Designing a minibinder against a WXG domain protein

The target is a WXG domain protein, with this sequence: MGAVNPLSVDPVDLHLSADRLETLSRDVAAAHSRANARIESATAGWVGASGDSLKSLLSDLQKQTKDLCADLSHDSSAYRRIANGYDSMDDQQAEYFIKFRQALP

The starting design is a 70-residue minibinder: MREEERRELERLLREIEEAARRNPDSDAPRKVRQFRAGVDVAYEIEDDPFGEEYAQAILNFGHEAIRELS

Here is the predicted structure of the unmutated complex.
């Protein structure tokens, strides 16, 4: 019996969520880097207001991507930390609950 | 990408190409190639993170380019 408490969070699910957030952060960063480089290359040397506006929009998207990736990494770390806390506490509680279950009919 | 956005990108391509034909000695042929390349990227990444934002950026670029080529 894992450390599952029917009325609380399953630590395995928290670890999986942290893994998903780390993967998402890497995927977002890679997708942005690929897309930005291709658009910049395709529009290189475009002069005028439209070119300046595009560069500004791409710079804004780069900043938004960095902020999103930082948030995802922060949330992943938070989920990991919470899961580790449940793992430690859960070992002690599981010992207790096993003894109580064995005493019941 | 939304269907309305795809239709608008293709309309802008036709207008920019037509403007280039009217003014073949200008920067317009190069700008047509560059805008088409941007549209191709927008299609390719439409399902990626920020795909919609890139589509909007290319739409805005196309609208500005029409004004500059007019």
């Amino acid at each position: 019996m894992g450390a599952v408490n029917p009325l609380s969070v399953d630590p395995v699910d928290l670890h999986l969520s942290a893994d998903r957030l780390e993967t998402l952060s890497r995927d977002v960063a890679a997708a942005h880097s690929r897309a930005n480089a291709r658009i910049e290359s395709a529009t290189a040397g475009w002069v005028g207001a439209s070119g300046d506006s595009l560069k500004s929009l791409l710079s804004d998207l780069q900043k938004q991507t960095k902020d999103l990736c930082a948030d995802l990494s922060h949330d992943s770390s938070a989920y990991r930390r919470i899961a580790n806390g449940y793992d430690s506490m859960d070992d002690q509680q599981a010992e207790y609950f096993i003894k109580f279950r064995q005493a019941l009919p | 990408m939304r269907e309305e956005e795809r239709r608008e990108l293709e309309r802008l391509l036709r207008e920019i190409e037509e403007a280039a034909r009217r003014n073949p000695d200008s920067d317009a042929p190069r700008k047509v190639r560059q805008f088409r390349a941007g549209v191709d990227v927008a299609y390719e990444i439409e399902d990626d993170p920020f795909g919609e934002e890139y589509a909007q950026a290319i739409l805005n670029f196309g609208h500005e380019a029409i004004r500059e080529l007019s």

All structures here are computed, and the effects on binding are estimates that no experiment has tested.

The first mutant, F35Y+E44D+E64V, is predicted to bind far better than the start and becomes the running best. The starting design had no reliable placement on the target. Now binder Asp44 forms a salt bridge with target Arg38, binder Val64 sits against target Ala49 and Ser50, and binder Tyr35 grazes target Trp46. Because the mutations arrive together, none can claim the gain alone.

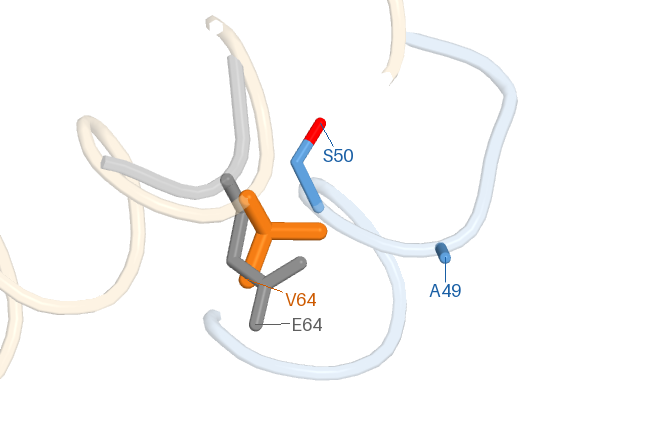
E64V beside target Ala49 and Ser50, with the old side chain in gray, the new one in orange and the target's residues in blue. Dashes in these pictures mark polar contacts in a single prediction; the description keeps to bonds found in a majority of the models.

A37G+E53V+A57G ranks far lower, and the running best stays. Binder Ala37, Glu53 and Ala57 had rested against target Ala42, Leu61 and Leu57, respectively, but the mutant loses any dependable placement. All three positions are helical, and glycine and valine both favor helices less than the residues they replace, which may contribute.

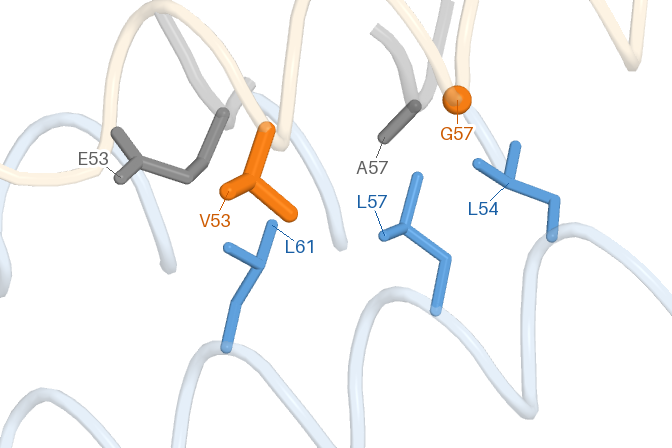
E53V and A57G with target Leu54, Leu57 and Leu61.

G38V greatly outperforms the running best in silico and is carried forward. Binder Gly38 only brushed target Ala42, whereas valine reaches target Ile39, plausibly filling a hydrophobic gap in the second helix's binding face. The surroundings adjust too: binder Gln34 gains a hydrogen bond to the backbone of target Ala42, and binder Val41 and Phe50 meet target Ala35 and His32, respectively, while a few other contacts fall away.

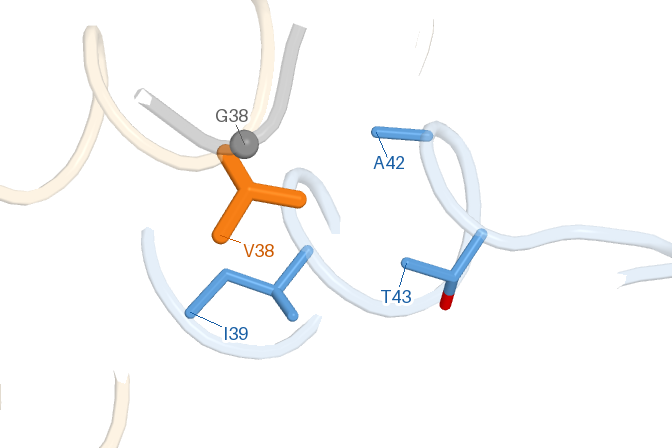
G38V with target Ile39, Ala42 and Thr43.

With V38I+N60Q, predicted binding weakens, so neither mutation is kept. Binder Ile38 contacts target Ala42 and Thr43 instead of Ile39, and binder Phe61 loses its contact with that same threonine, suggesting that the extra carbon disturbs a close fit. But binder Gln60, though still beside target Leu57, also lacks the hydrogen bond that asparagine made to target Ser53. Either change could be responsible.

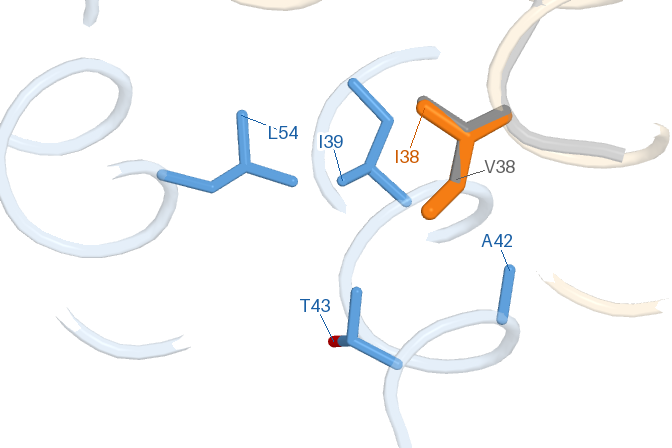
V38I with target Ile39, Ala42, Thr43 and Leu54.

F50M+V64E is predicted to bind better and becomes the running best. In the binder's loop, Met50 keeps phenylalanine's contacts with target His32, Gln64, Thr65 and Leu68 and adds Leu61, perhaps because a flexible chain follows this surface more easily than a ring. Binder position 64 returns to its original glutamate, giving up target Ala49 but hydrogen bonding to target Ser53, which binder Asn60 releases. The two mutations' shares of the gain are unknown.

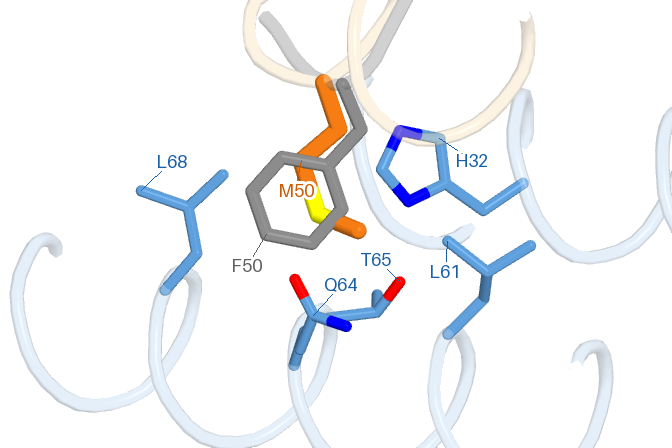
F50M with target His32, Leu61, Gln64, Thr65 and Leu68.

A37W ranks about level with the running best and is not adopted. Despite its size, binder Trp37 only skims target Ala42, just as alanine did, so the ring probably finds no pocket. A new hydrogen bond from binder Arg30 to the backbone of target Gly45 brings no evident benefit.

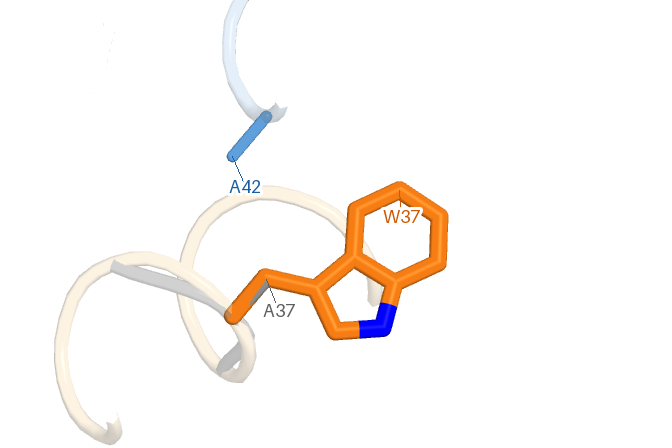
A37W beside target Ala42.

R30A+D48Q+A57V leaves predicted binding essentially unchanged, and the running best stands. Binder Ala30 gives up arginine's faint contact with target Gly45, while binder Val57 touches target Leu61 as well as Leu57. Binder Gln48 moves to target Ala31, abandoning aspartate's hydrogen bond to target His32. The backbone of binder Pro49 bonds to that histidine instead, which may compensate.

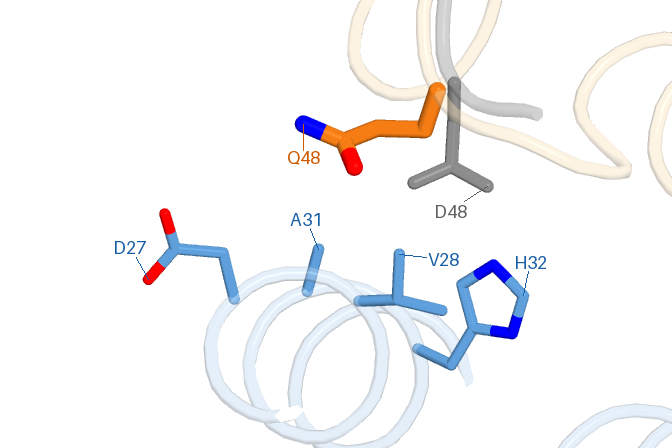
D48Q with target Asp27, Val28, Ala31 and His32.

I58M+F61H+E64V underperforms by a wide margin in silico and is discarded. Binder Phe61 lay among target Thr43, Trp46, Ser50 and Leu54. Histidine loses Thr43 and, although it bonds to the backbone of Ser50, puts a polar ring in a largely hydrophobic site, a likely cost. Binder Val64 cannot hydrogen bond to target Ser53, and binder Met58 stays as marginal as isoleucine was. Binder Lys31 also loses its bond to the backbone of target Val47.

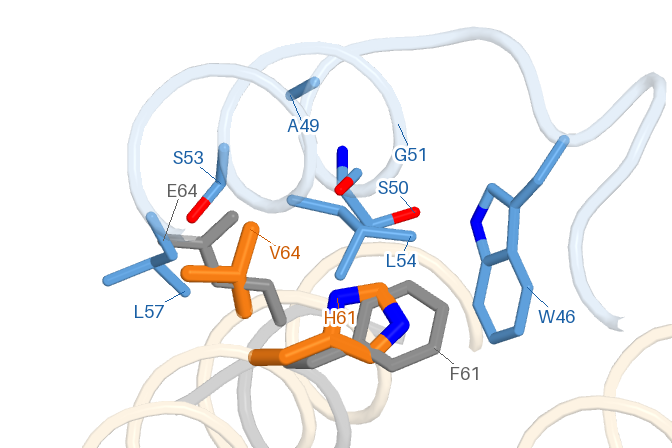
F61H and E64V with target Trp46, Ala49, Ser50, Gly51, Ser53, Leu54 and Leu57.

A57G, this time alone, is predicted to bind about as well as the running best, which stays. Without its methyl group, binder position 57 hardly reaches target Leu57, and binder Asn60 loses that leucine too. These contacts seem to matter little here, hinting that the earlier failure involving A57G needed its companion mutations, though the background has since changed.

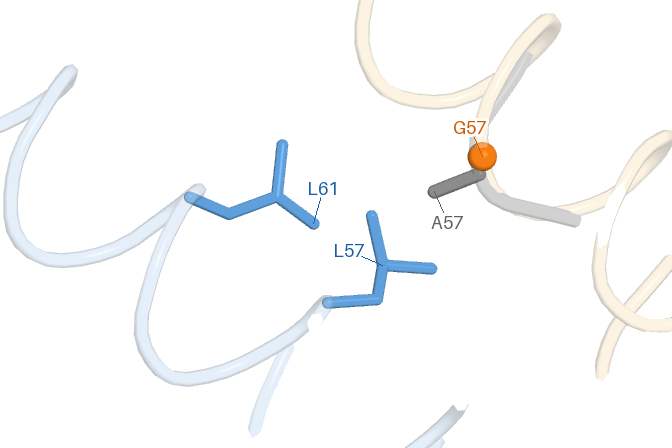
A57G with target Leu57 and Leu61.

Y54V+E68H is predicted to bind far worse and is dropped. Binder Tyr54 spanned target His32, Ala35, Ile39 and Leu61 and hydrogen bonded to target Asn36, but valine merely brushes target Leu57 and Leu61. Binder Glu68 had bonded to the backbone of target Ala49 and Ser50 and to the serine's side chain, a good arrangement for a carboxylate at the start of a helix. Histidine replaces this with a contact to target Trp46. Both losses look costly, and binder Val38 slips off target Ile39 as well.

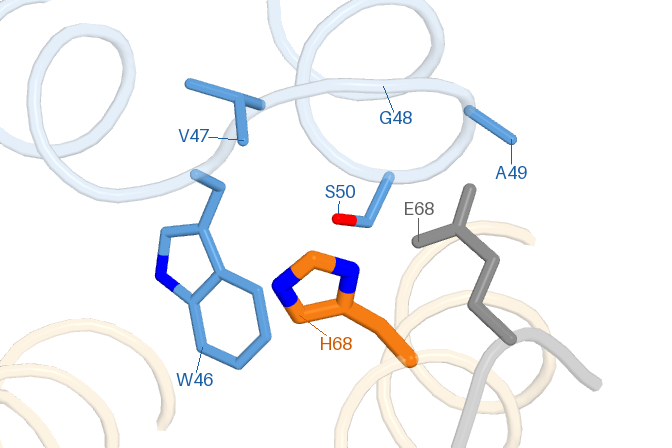
E68H with target Trp46, Val47, Gly48, Ala49 and Ser50.

I45L makes no appreciable difference to the ranking and is not kept. Binder Ile45 lightly touched target Ala31, His32 and Ala35, while leucine settles more firmly against Ala35 alone. Binder Glu68 meanwhile loses some contact with target Ala49. Either hydrophobic shape appears to serve at position 45.

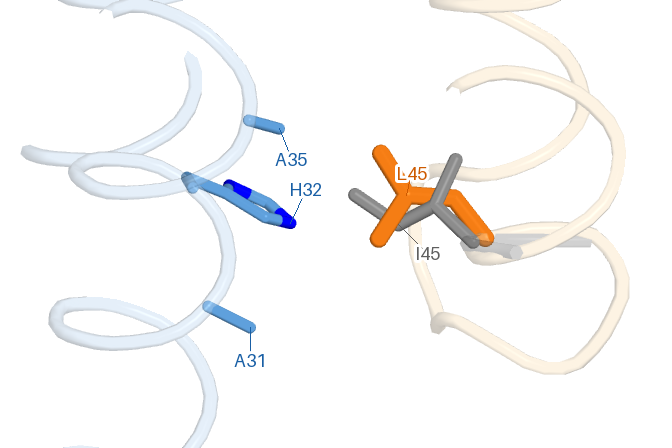
I45L with target Ala31, His32 and Ala35.

I45Q+M50Q ranks lower, leaving the running best in place. Binder Gln45 still meets target Ala35, but binder Gln50 retains only target Thr65 from methionine's broad patch, now with a hydrogen bond. Binder Asp48 also lets go of target His32, which bonds to binder Tyr54 instead. The new polar contacts probably fail to repay the lost hydrophobic coverage, although the two mutations are not tested separately.

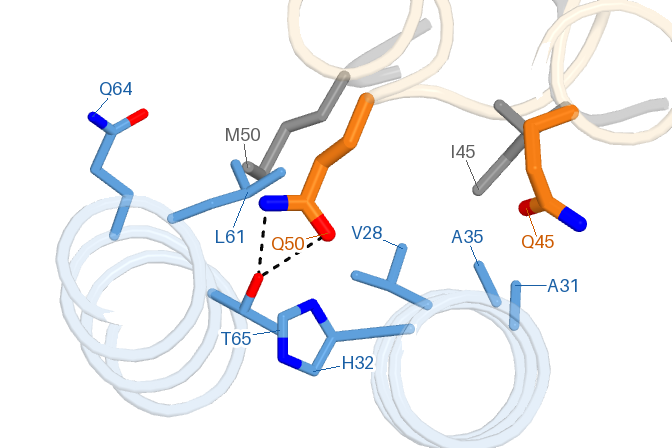
M50Q and I45Q with target Val28, Ala31, His32, Ala35, Leu61, Gln64 and Thr65.

F61L+A65M is predicted to weaken binding and is set aside. Binder Leu61 keeps target Trp46, Ser50 and Leu54 but trades Thr43 for Ser53 and Leu57, and binder Glu64 loses its hydrogen bond to target Ser53. Binder Met65 touches target Trp46, as alanine already did. Leucine may fill the site less well than a flat ring, or methionine may crowd it.

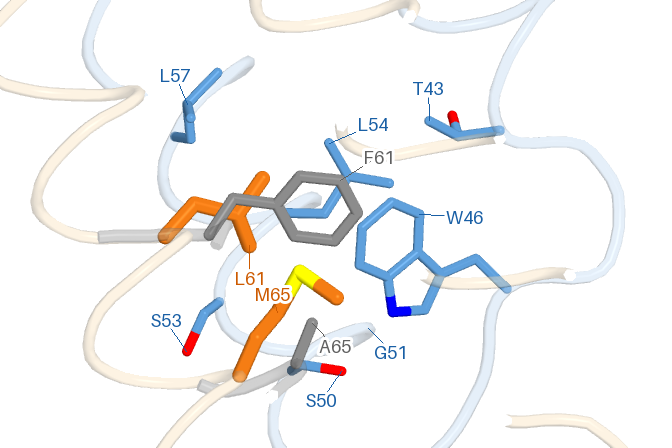
F61L and A65M with target Thr43, Trp46, Ser50, Gly51, Ser53, Leu54 and Leu57.

For V41A+Y54F, the ranking falls sharply, and the running best is retained. Binder Ala41 keeps valine's partners, target Ala35, Arg38 and Ile39. Binder Phe54, lacking the hydroxyl, cannot bond to target Asn36 and lies instead against target Asp60, Leu61 and Gln64. As in the Y54V mutant, binder Lys31, Val38 and Pro49 lose contacts too. That pattern suggests the tyrosine helps position the whole interface, though neither mutant changes it alone.

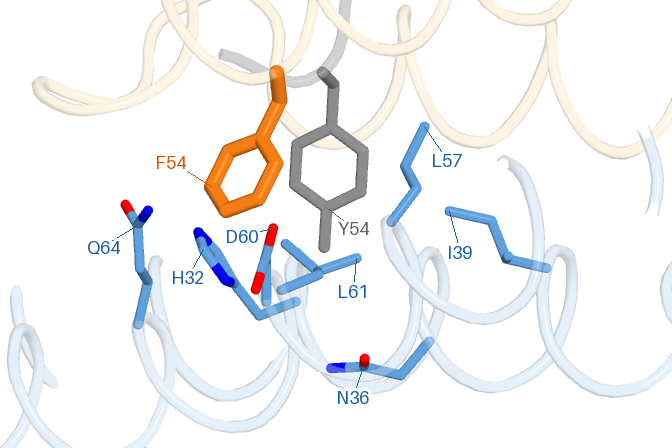
Y54F with target His32, Asn36, Ile39, Leu57, Asp60, Leu61 and Gln64.

D40Q performs much like the running best in silico and is not carried forward. Both aspartate and glutamine at binder position 40 make only glancing contact with target Arg38, so the negative charge seems to contribute little.

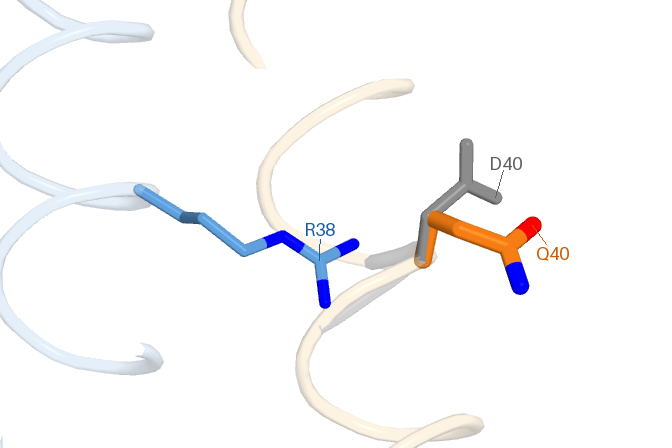
D40Q beside target Arg38.

K31W+F61I+E64H is predicted to bind worse and is not adopted. Binder Trp31 stays against target Trp46 but lacks lysine's hydrogen bond to the backbone of target Val47. Binder Ile61 holds target Trp46 and Leu54 while losing Thr43 and Ser50. Binder His64 preserves the bond to target Ser53, so the other two mutations are the likelier causes.

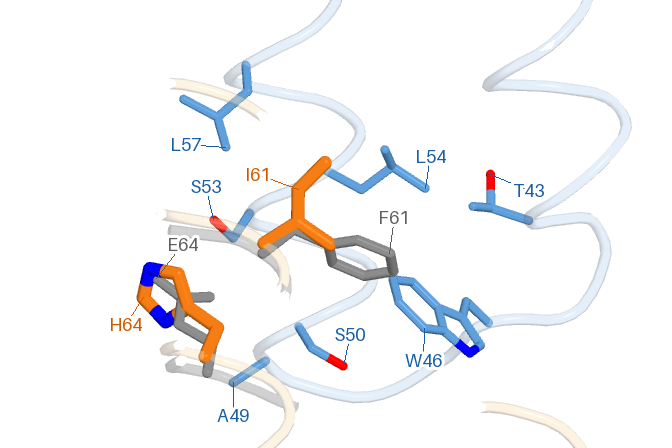
F61I and E64H with target Thr43, Trp46, Ala49, Ser50, Ser53, Leu54 and Leu57.

D40S has no clear effect on predicted binding, so the running best holds. Binder Ser40 forms a hydrogen bond with target Arg38, and binder Arg30 gains one to the backbone of target Gly45. Such bonds at the rim of an interface may do little more than replace bonds to water.

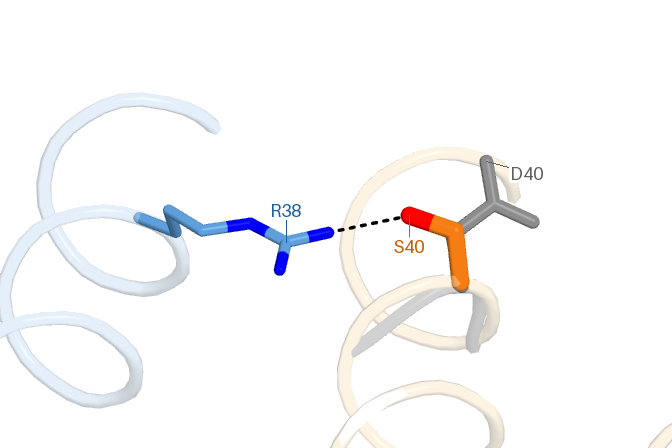
D40S beside target Arg38.

Y35F+D40N+M50L ranks about the same as the running best and does not replace it. Binder Phe35 and Asn40 remain at the fringes of target Trp46 and Arg38, respectively. Binder Leu50 keeps target His32, Gln64 and Leu68 but loses Leu61 and Thr65. Binder Glu53 picks up that Leu61 contact, and binder Pro49 takes over from Asp48 in bonding to target His32. Leucine apparently preserves enough hydrophobic coverage.

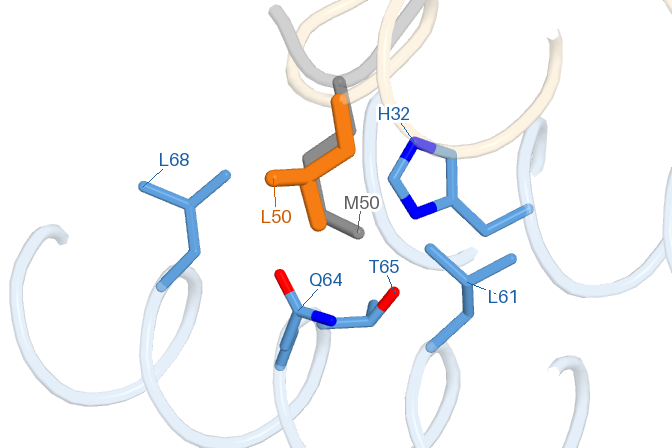
M50L with target His32, Leu61, Gln64, Thr65 and Leu68.

The best design overall is the one reached with F50M+V64E. It differs from the start by F35Y+G38V+E44D+F50M, has a confidently modeled interface and is predicted to bind far better. Its sequence is: MREEERRELERLLREIEEAARRNPDSDAPRKVRQYRAVVDVAYDIEDDPMGEEYAQAILNFGHEAIRELS

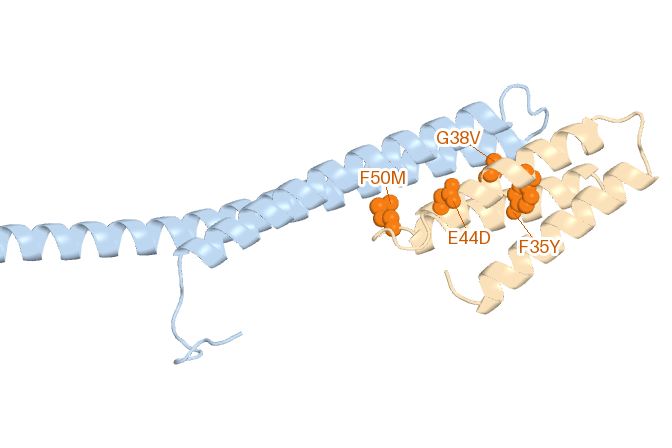
The final complex, with the target in pale blue, the binder in pale orange and the side chains that differ from the start as orange spheres.

Against this target, the predictions favor a hydrophobic center supplied by the binder's second and third helices and the loop between them. The clearest evidence is for binder Val38, which meets target Ile39 and far outranks glycine. Binder position 50 appears to suit a flexible hydrophobic residue, methionine or leucine, near target His32 and Leu68. Mutants with combined changes also point to keeping binder Tyr54, with its ring against target Ile39 and its hydroxyl at target Asn36, and binder Phe61, against target Trp46 and Leu54.

Around that center, the favored design has well-placed polar groups. Binder Lys31 and Gln34 bond to the target backbone between Ala42 and Val47, and binder Glu68 to target Ala49 and Ser50. Binder Asp44 pairs with target Arg38 and binder Glu64 with target Ser53, though their individual worth is unresolved. Binder positions 35, 37, 40, 45 and 57 accept some substitutions with little predicted effect, and extra bulk at 37 or an added hydrogen bond at 40 gains nothing evident.

Judging mostly from combined mutations, the predictions argue against glycine or isoleucine at binder position 38, polar residues at 50 or 61, leucine or isoleucine in place of Phe61, several helix-weakening changes at once, and giving up the hydrogen bonds of binder Lys31, Tyr54 or Glu68.